# Mutating a nanobody against a HicB-like antitoxin

Target, a HicB-like antitoxin domain-containing protein (possibly a single domain of it): MKDHYTVEVFWSDEDKGFIAFVHELEGCSAWGETREAALREVETAIGLWLEAAKEMGRQIPLPNPPALSFH

Starting nanobody (VHH): QVQLVESGGGLVQAGDSLRLSCAASGRTSSRASMGWFRQALGKEREFVAVIRGSGGKTYYTDSVKGRFTISRDNAKNTVYLQMNSLKPEDTAVYYCARDQHGIDIGINLDFLYSYWGQGTQVTVSS

Predicted structure:
């Protein structure tokens, strides 16, 4: 349940690479040359975000996965 | 991968102005924040100013508000710190810092910054 946040990965022409963006954590993202690199970096970003939130006394958002239909 | 080079430090008198520059090389996210920290002799490193990568919003520690201005030239990948009305208390080594991950919370916390410059000395005599 911990660290089950939703991550979106997309190409950025401006940054010439992939951005991994965390849905539940406002202002939490990472960059990588590949999708895999962006995903690895976002795991680090999630950890740093959570630690900063703790230092600032902010509540930690719970995971809120999207409802999806798979066919 | 990212290198930061500060310049513009020096010895000045109280009341003088000084402009620091920090040139970044290498690729990073446009969402990355850049900022300045300083460390006076015998003290812990402290936050001075930061400019967010997205939106360009700026933040300052209270003791420099109204005197210091941070700005960014994205075309040159360079951040500036204009320091006016300098006081002896501003004497420190000034470090440029850059966030790798585009984190928008706790931007004054030094553990969020992955890249650091070598530092430039600013000395303000009374």
């Amino acid at each position: 349940m911990k660290d089950h946040y939703t991550v979106e990965v997309f190409w950025s022409d401006e940054d010439k690479g992939f951005i991994a963006f965390v849905h539940e954590l406002e202002g939490c993202s990472a960059w990588g040359e590949t999708r895999e690199a962006a995903l690895r970096e976002v795991e680090t970003a999630i950890g740093l975000w959570l630690e900063a939130a703790k230092e600032m006394g902010r509540q930690i958002p719970l995971p809120n996965p999207p409802a999806l239909s798979f066919h | 991968q990212v290198q930061l080079v500060e310049s513009g430090g020096g010895l000045v008198q109280a009341g003088d102005s000084l402009r620091l520059s920090c040139a970044a090389s290498g690729r990073t996210s446009s969402r990355a924040s850049m900022g300045w920290f300083r460390q006076a002799l015998g003290k812990e490193r402290e936050f001075v100013a930061v400019i967010r990568g997205s939106g360009g919003k700026t933040y300052y520690t209270d003791s420099v508000k109204g005197r210091f201005t941070i700005s960014r030239d994205n075309a040159k990948n360079t951040v500036y710190l204009q320091m006016n009305s300098l006081k002896p208390e501003d004497t420190a080594v000034y470090y440029c810092a850059r966030d790798q991950h585009g984190i928008d919370i706790g931007i004054n916390l030094d553990f969020l910054y992955s890249y650091w410059g070598q530092g430039t000395q600013v000395t303000v005599s009374s």

The site on the target combines a helical face running from E41 to M56, strand residues K16, I19 and C28 to W31, and loop residues E14, D15, E26, G27 and R58. The nanobody's CDR1 loop sits by target E14, D15 and W31, while CDR3 runs past target G27 and S29 and along the helix.

All structures and outcomes here come from computation, and none is measured in an assay. Numbering is sequential along each chain and follows no antibody scheme. Mutations are always in the binder, and each design is compared with the template, the best sequence up to that point.

## 1. G102L

G102L, in CDR3, is expected to help. The glycine offers only a backbone hydrogen bond to target S29. Leucine keeps it, pairs backbone to backbone with that residue, and rests against target S29 and A30, which probably steadies the loop on the strand. In CDR1, binder R27 also gains a salt bridge to target E33. This design becomes the template.

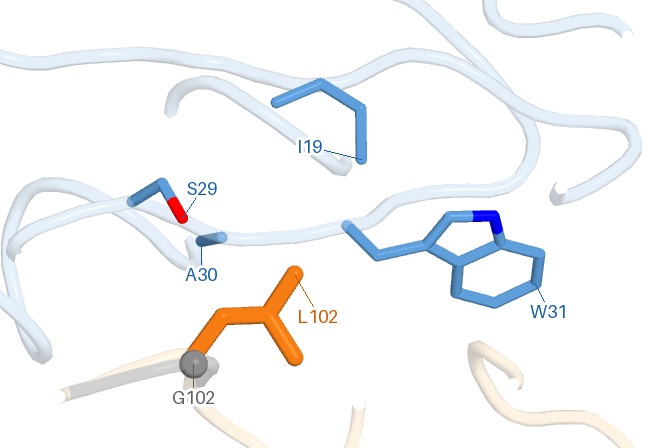
G102L beside target I19, S29, A30 and W31, with the old side chain in gray, the new one in orange and target residues in blue. Throughout, dashed lines are the polar contacts of just the one model drawn; some don't hold up in repeat predictions, and the text doesn't count them.

## 2. L109V

With L109V in CDR3, predicted affinity falls. Leucine lies against A52 and E55 of the target helix, whereas valine makes no lasting contact. The shorter side chain apparently cannot span the gap, and the template keeps L109.

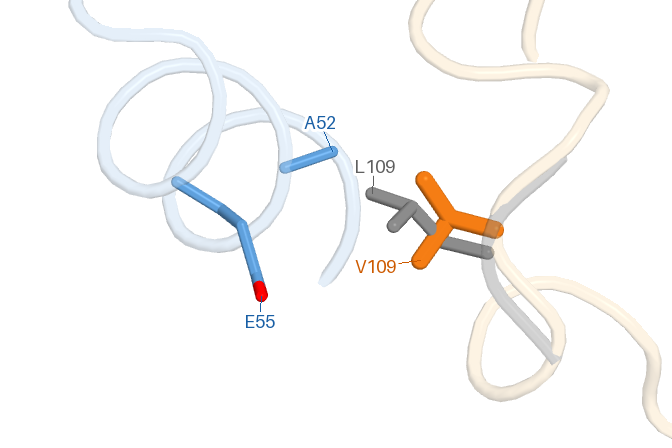
L109V with target A52 and E55.

## 3. S29A

S29A, in CDR1, lowers predicted affinity. Alanine still touches target W31 but lacks the hydroxyl that hydrogen-bonds to target D15. New hydrogen bonds from binder S30 and R31 to the same acidic loop do not seem to compensate, and binder I105 loses contact with target R58. The mutation is dropped.

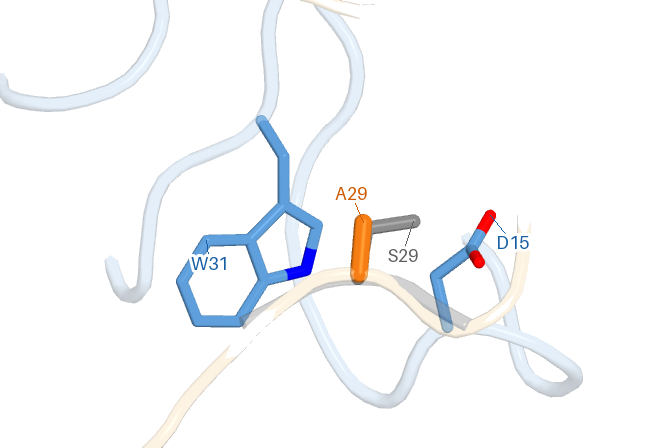
S29A with target D15 and W31.

## 4. S29H

Predicted affinity is lower for S29H. Histidine, like alanine, preserves the contact with target W31 and gives up the hydrogen bond to target D15. Its ring is polar but finds no replacement partner, which may account for the result. The template is unchanged.

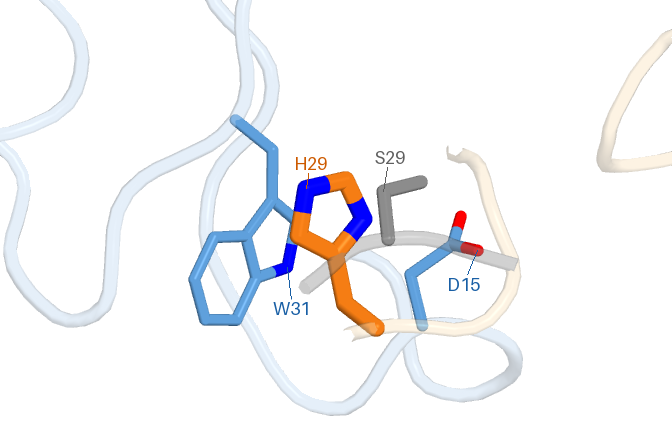
S29H with target D15 and W31.

## 5. R31K

R31K, in CDR1, is expected to hurt. Both arginine and lysine form salt bridges with target E14 and D15, and binder S30 even gains a hydrogen bond to target E14. The contacts do not explain the loss, but conserving the charge is evidently not enough. Arginine stays.

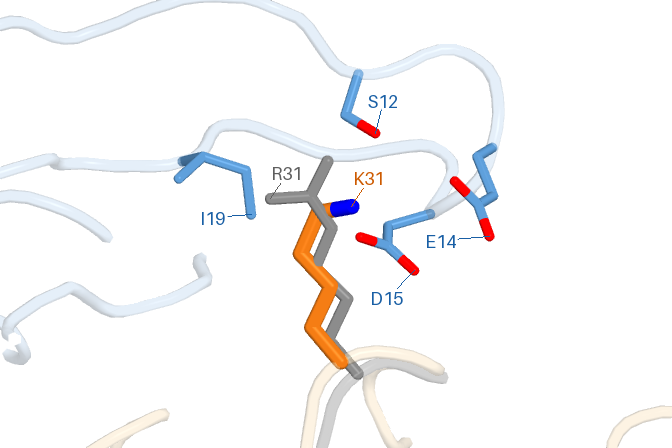
R31K with target S12, E14, D15 and I19.

## 6. L109F

L109F leaves predicted affinity about the same. Phenylalanine covers target A52 and E55 as leucine does, and extends to target M56. Taken with the valine result, this suggests that the position needs enough length to reach the helix and gains little from further bulk. The template retains leucine.

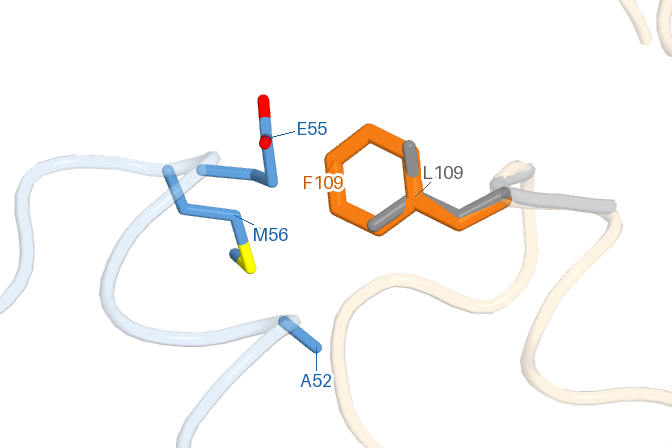
L109F with target A52, E55 and M56.

## 7. G106R

With G106R in CDR3, predicted affinity falls steeply. The glycine only grazes target A52 and M56, and the arginine design cannot be placed on the target with confidence, so its contacts are unknown. There may be no room for a long, charged side chain, or the loop may need glycine's backbone freedom. G106 is kept.

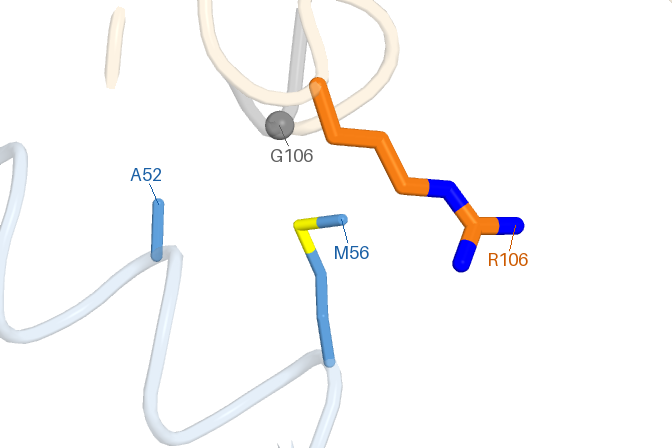
G106R with target A52 and M56.

## 8. S30P

S30P, in CDR1, is expected to hurt. Serine hydrogen-bonds to target D15 through both backbone and side chain. Proline has neither an amide hydrogen nor a hydroxyl and merely leans on that residue, a likely cause of the loss. In CDR3, contacts with target G27 and A52 also slip. The mutation is set aside.

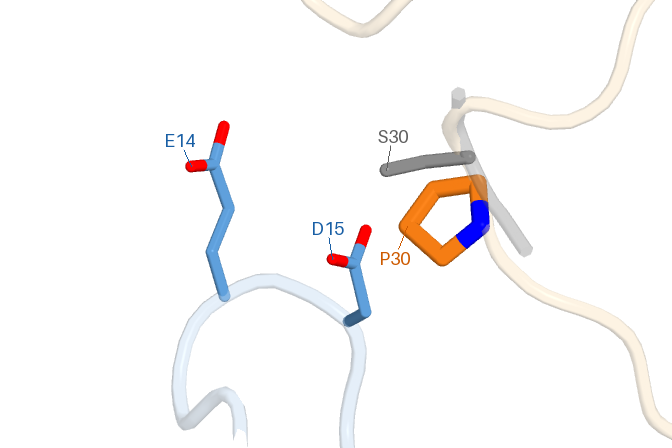
S30P with target E14 and D15.

## 9. H101I

Predicted affinity is far lower with H101I in CDR3. Histidine hydrogen-bonds to target E41 and nestles against target E41, T44, A45 and L48. Isoleucine loses all of this and only brushes target S29. This end of the helix seems to suit a flat ring that can also serve a carboxylate as a hydrogen-bond donor. H101 remains.

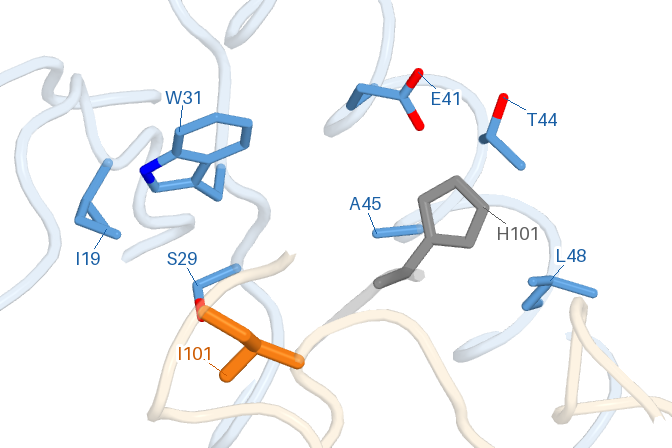
H101I with target I19, S29, W31, E41, T44, A45 and L48.

## 10. S29Y, D99S and I103V

With S29Y in CDR1 and D99S and I103V in CDR3, predicted affinity rises. Tyrosine gives up the hydrogen bond to target D15, as alanine and histidine do, but forms a new one to target S29 and spreads across target D15, I19, A30 and W31. Binder position 99 has no persistent target contact before or after. Valine at 103 keeps the contacts with target A45 and L48 and adds target W49.

Broader coverage of both strand and helix is a plausible explanation, but no mutation can be credited separately. All three enter the template.

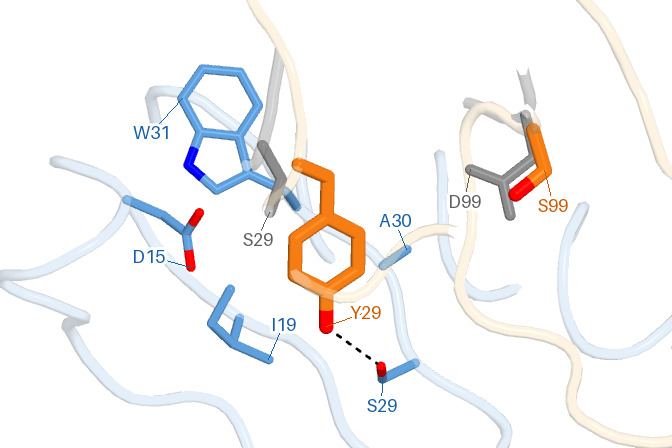
S29Y and D99S with target D15, I19, S29, A30 and W31.

## 11. F111W

F111W, in CDR3, is expected to hurt greatly. Phenylalanine sits against target L48, E51, A52 and E55. Tryptophan loses target E55, while binder R27 and L102 part from target W31 and G27, respectively. Those distant changes suggest that the larger ring shifts how the nanobody sits. The template keeps F111.

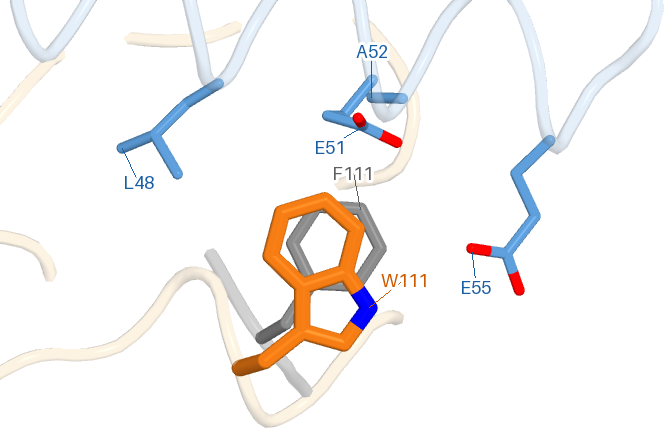
F111W with target L48, E51, A52 and E55.

## 12. S30G

Predicted affinity falls with S30G. In this template the serine hydrogen-bonds to target E14 and D15, whereas glycine hardly meets the loop. Neighboring binder Y29 also loses its hydrogen bond to target S29. Since proline and glycine both forfeit serine's bonds, those bonds probably help hold CDR1 in place. Serine is retained.

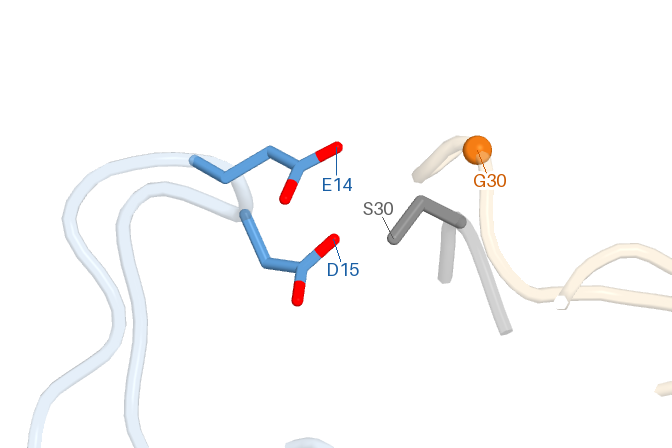
S30G with target E14 and D15.

## 13. L112N

L112N, in CDR3, gives a much lower predicted affinity. The leucine meets target L48, while the asparagine design yields no reliable bound arrangement to inspect. A polar amide is presumably a poor substitute against this hydrophobic part of the helix. L112 stays.

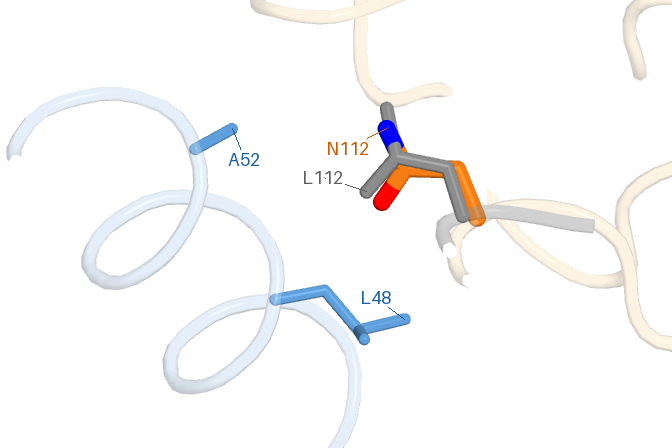
L112N with target L48 and A52.

## 14. L102W

With L102W, predicted affinity falls sharply. Tryptophan touches target G27 and S29 just as leucine does and preserves the backbone pairing with target S29, so the contacts leave the result unexplained. The bulky indole may be hard to accommodate beside the strand. The template is unchanged.

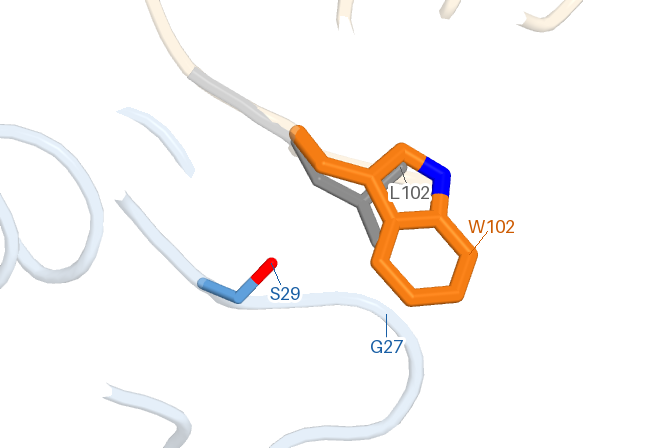
L102W with target G27 and S29.

## 15. Q100K

Predicted affinity is higher with Q100K in CDR3. Glutamine's hydrogen bond to target E41 gives way to a salt bridge, with the lysine chain lying against the glutamate. Charge complementarity is the likely benefit, though binder S30 also picks up contact with target E14. K100 joins the template.

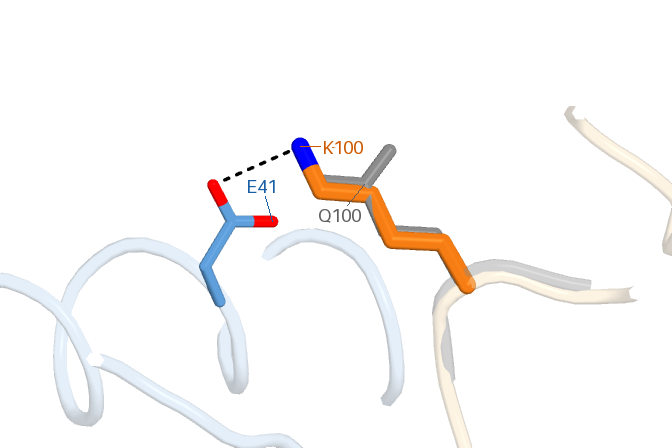
Q100K with target E41.

## 16. R27Y

R27Y, in CDR1, makes little difference to predicted affinity. Both residues lie against target W31, and tyrosine trades the salt bridge with target E33 for a hydrogen bond to target D15. Nearby, binder R31 gains salt bridges to target E14 and D15 as binder S30 lets go of target E14. Gains and losses appear to cancel, and R27 is kept.

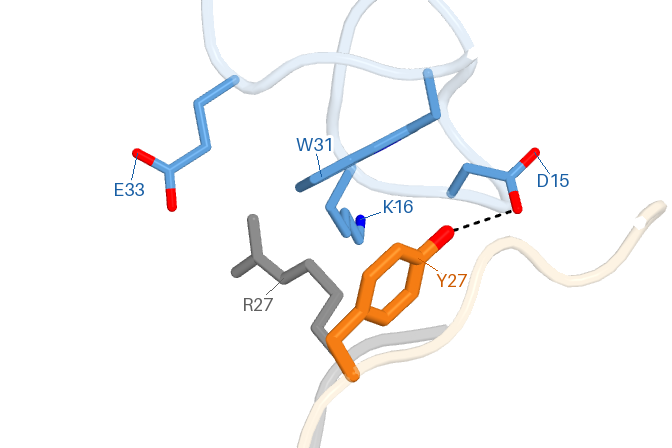
R27Y with target D15, K16, W31 and E33.

## 17. F111L

F111L is expected to hurt. Phenylalanine here spans target L48, E51 and A52, of which leucine reaches only E51. With the larger tryptophan also disfavored, the size and shape of a phenyl ring seem to matter more than hydrophobicity alone. The mutation is not carried forward.

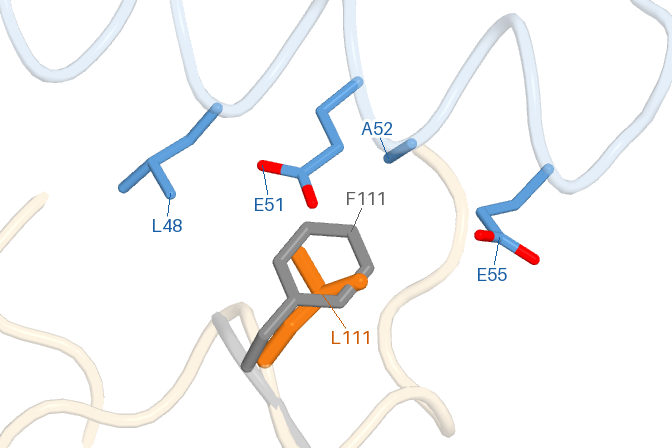
F111L with target L48, E51, A52 and E55.

## 18. L102Q

With L102Q, predicted affinity rises greatly. Glutamine retains leucine's contacts with target G27 and S29, including the backbone pairing, and adds a side-chain hydrogen bond to target S29. Binder R27 meanwhile exchanges its salt bridge with target E33 for a hydrogen bond to the backbone of target D15.

Across glycine, leucine, tryptophan and glutamine, the pattern suggests a preference for a medium-sized side chain, ideally with a polar tip to meet the target's serine. This design becomes the template.

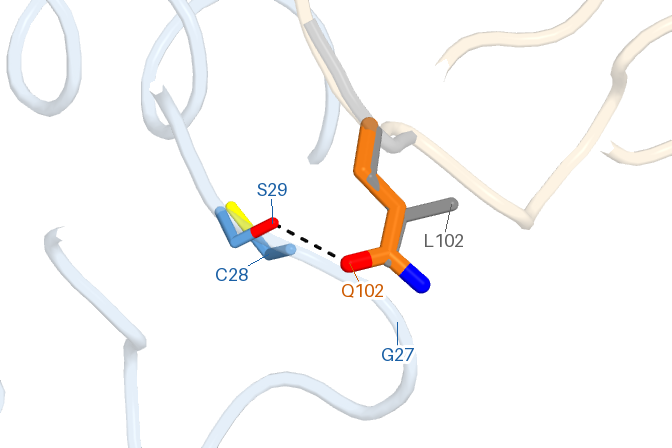
L102Q with target G27, C28 and S29.

## 19. T28P

Predicted affinity is essentially unchanged by T28P in CDR1. Threonine and proline both only skim target D15, although binder R27 loses contact with target W31 in this design. Proline is probably tolerated better here than at binder position 30 because it displaces no hydrogen bond to the target. The template keeps T28.

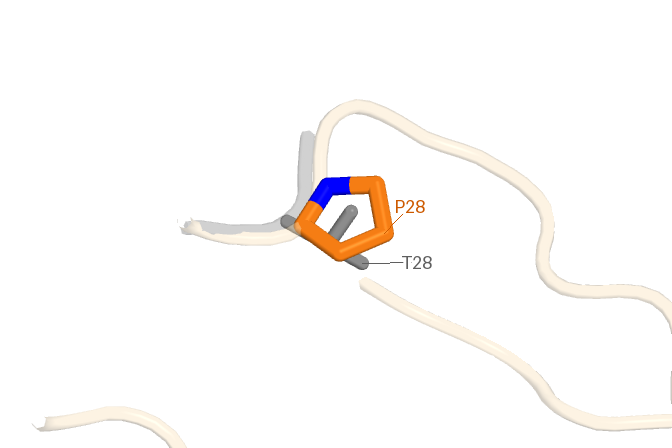
T28P, with no target residue near enough to draw.

## The final design

Design 18 is the best overall: QVQLVESGGGLVQAGDSLRLSCAASGRTYSRASMGWFRQALGKEREFVAVIRGSGGKTYYTDSVKGRFTISRDNAKNTVYLQMNSLKPEDTAVYYCARSKHQVDIGINLDFLYSYWGQGTQVTVSS

It differs from the starting nanobody by S29Y, D99S, Q100K, G102Q (by way of leucine) and I103V. Its predicted affinity is far higher than that of the start, and its interface is modelled with confidence.

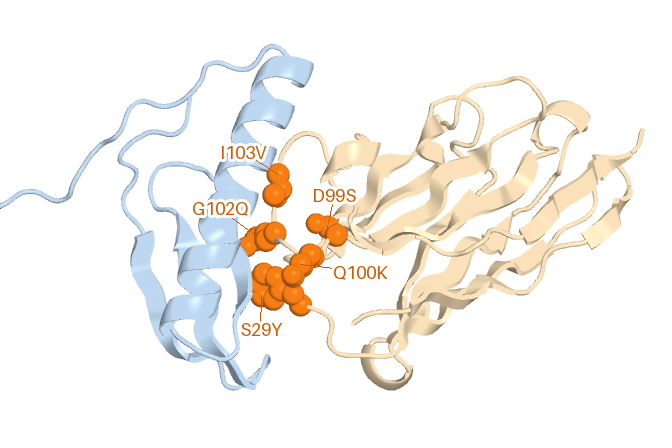
The final complex, with the target in pale blue, the binder in pale orange and side chains that differ from the start as orange spheres.

## What this target wants from a binder

The predictions favor a CDR3 that is polar where it meets target E41 and the strand. Binder K100 supplies a positive charge and H101 a hydrogen-bonding ring for that glutamate. Binder Q102 and D104 pair their backbones with target S29 and G27, and glutamine's slender, polar side chain is the best of those tried at 102.

Along the rest of the helix, they favor hydrophobic side chains of well-matched size. Binder V103 and I105 cover the surface around target W49, and binder L112 meets target L48. Binder position 109 needs the reach of leucine or phenylalanine, while 111 does best with phenylalanine.

In CDR1, they favor serine at 30 for hydrogen bonding to the target's acidic loop, and arginine over lysine at 31. Tyrosine at 29 covers the patch around target I19 and W31, though its support comes only in combination with D99S and I103V. Binder positions 27 and 28 tolerate the changes tried.

The largest predicted penalties come from tryptophan at binder position 102 or 111, arginine in place of G106, isoleucine in place of H101 and asparagine in place of L112. The predictions also argue against smaller side chains at 109 and 111, and against removing hydrogen bonds at 29 or 30 without replacing them.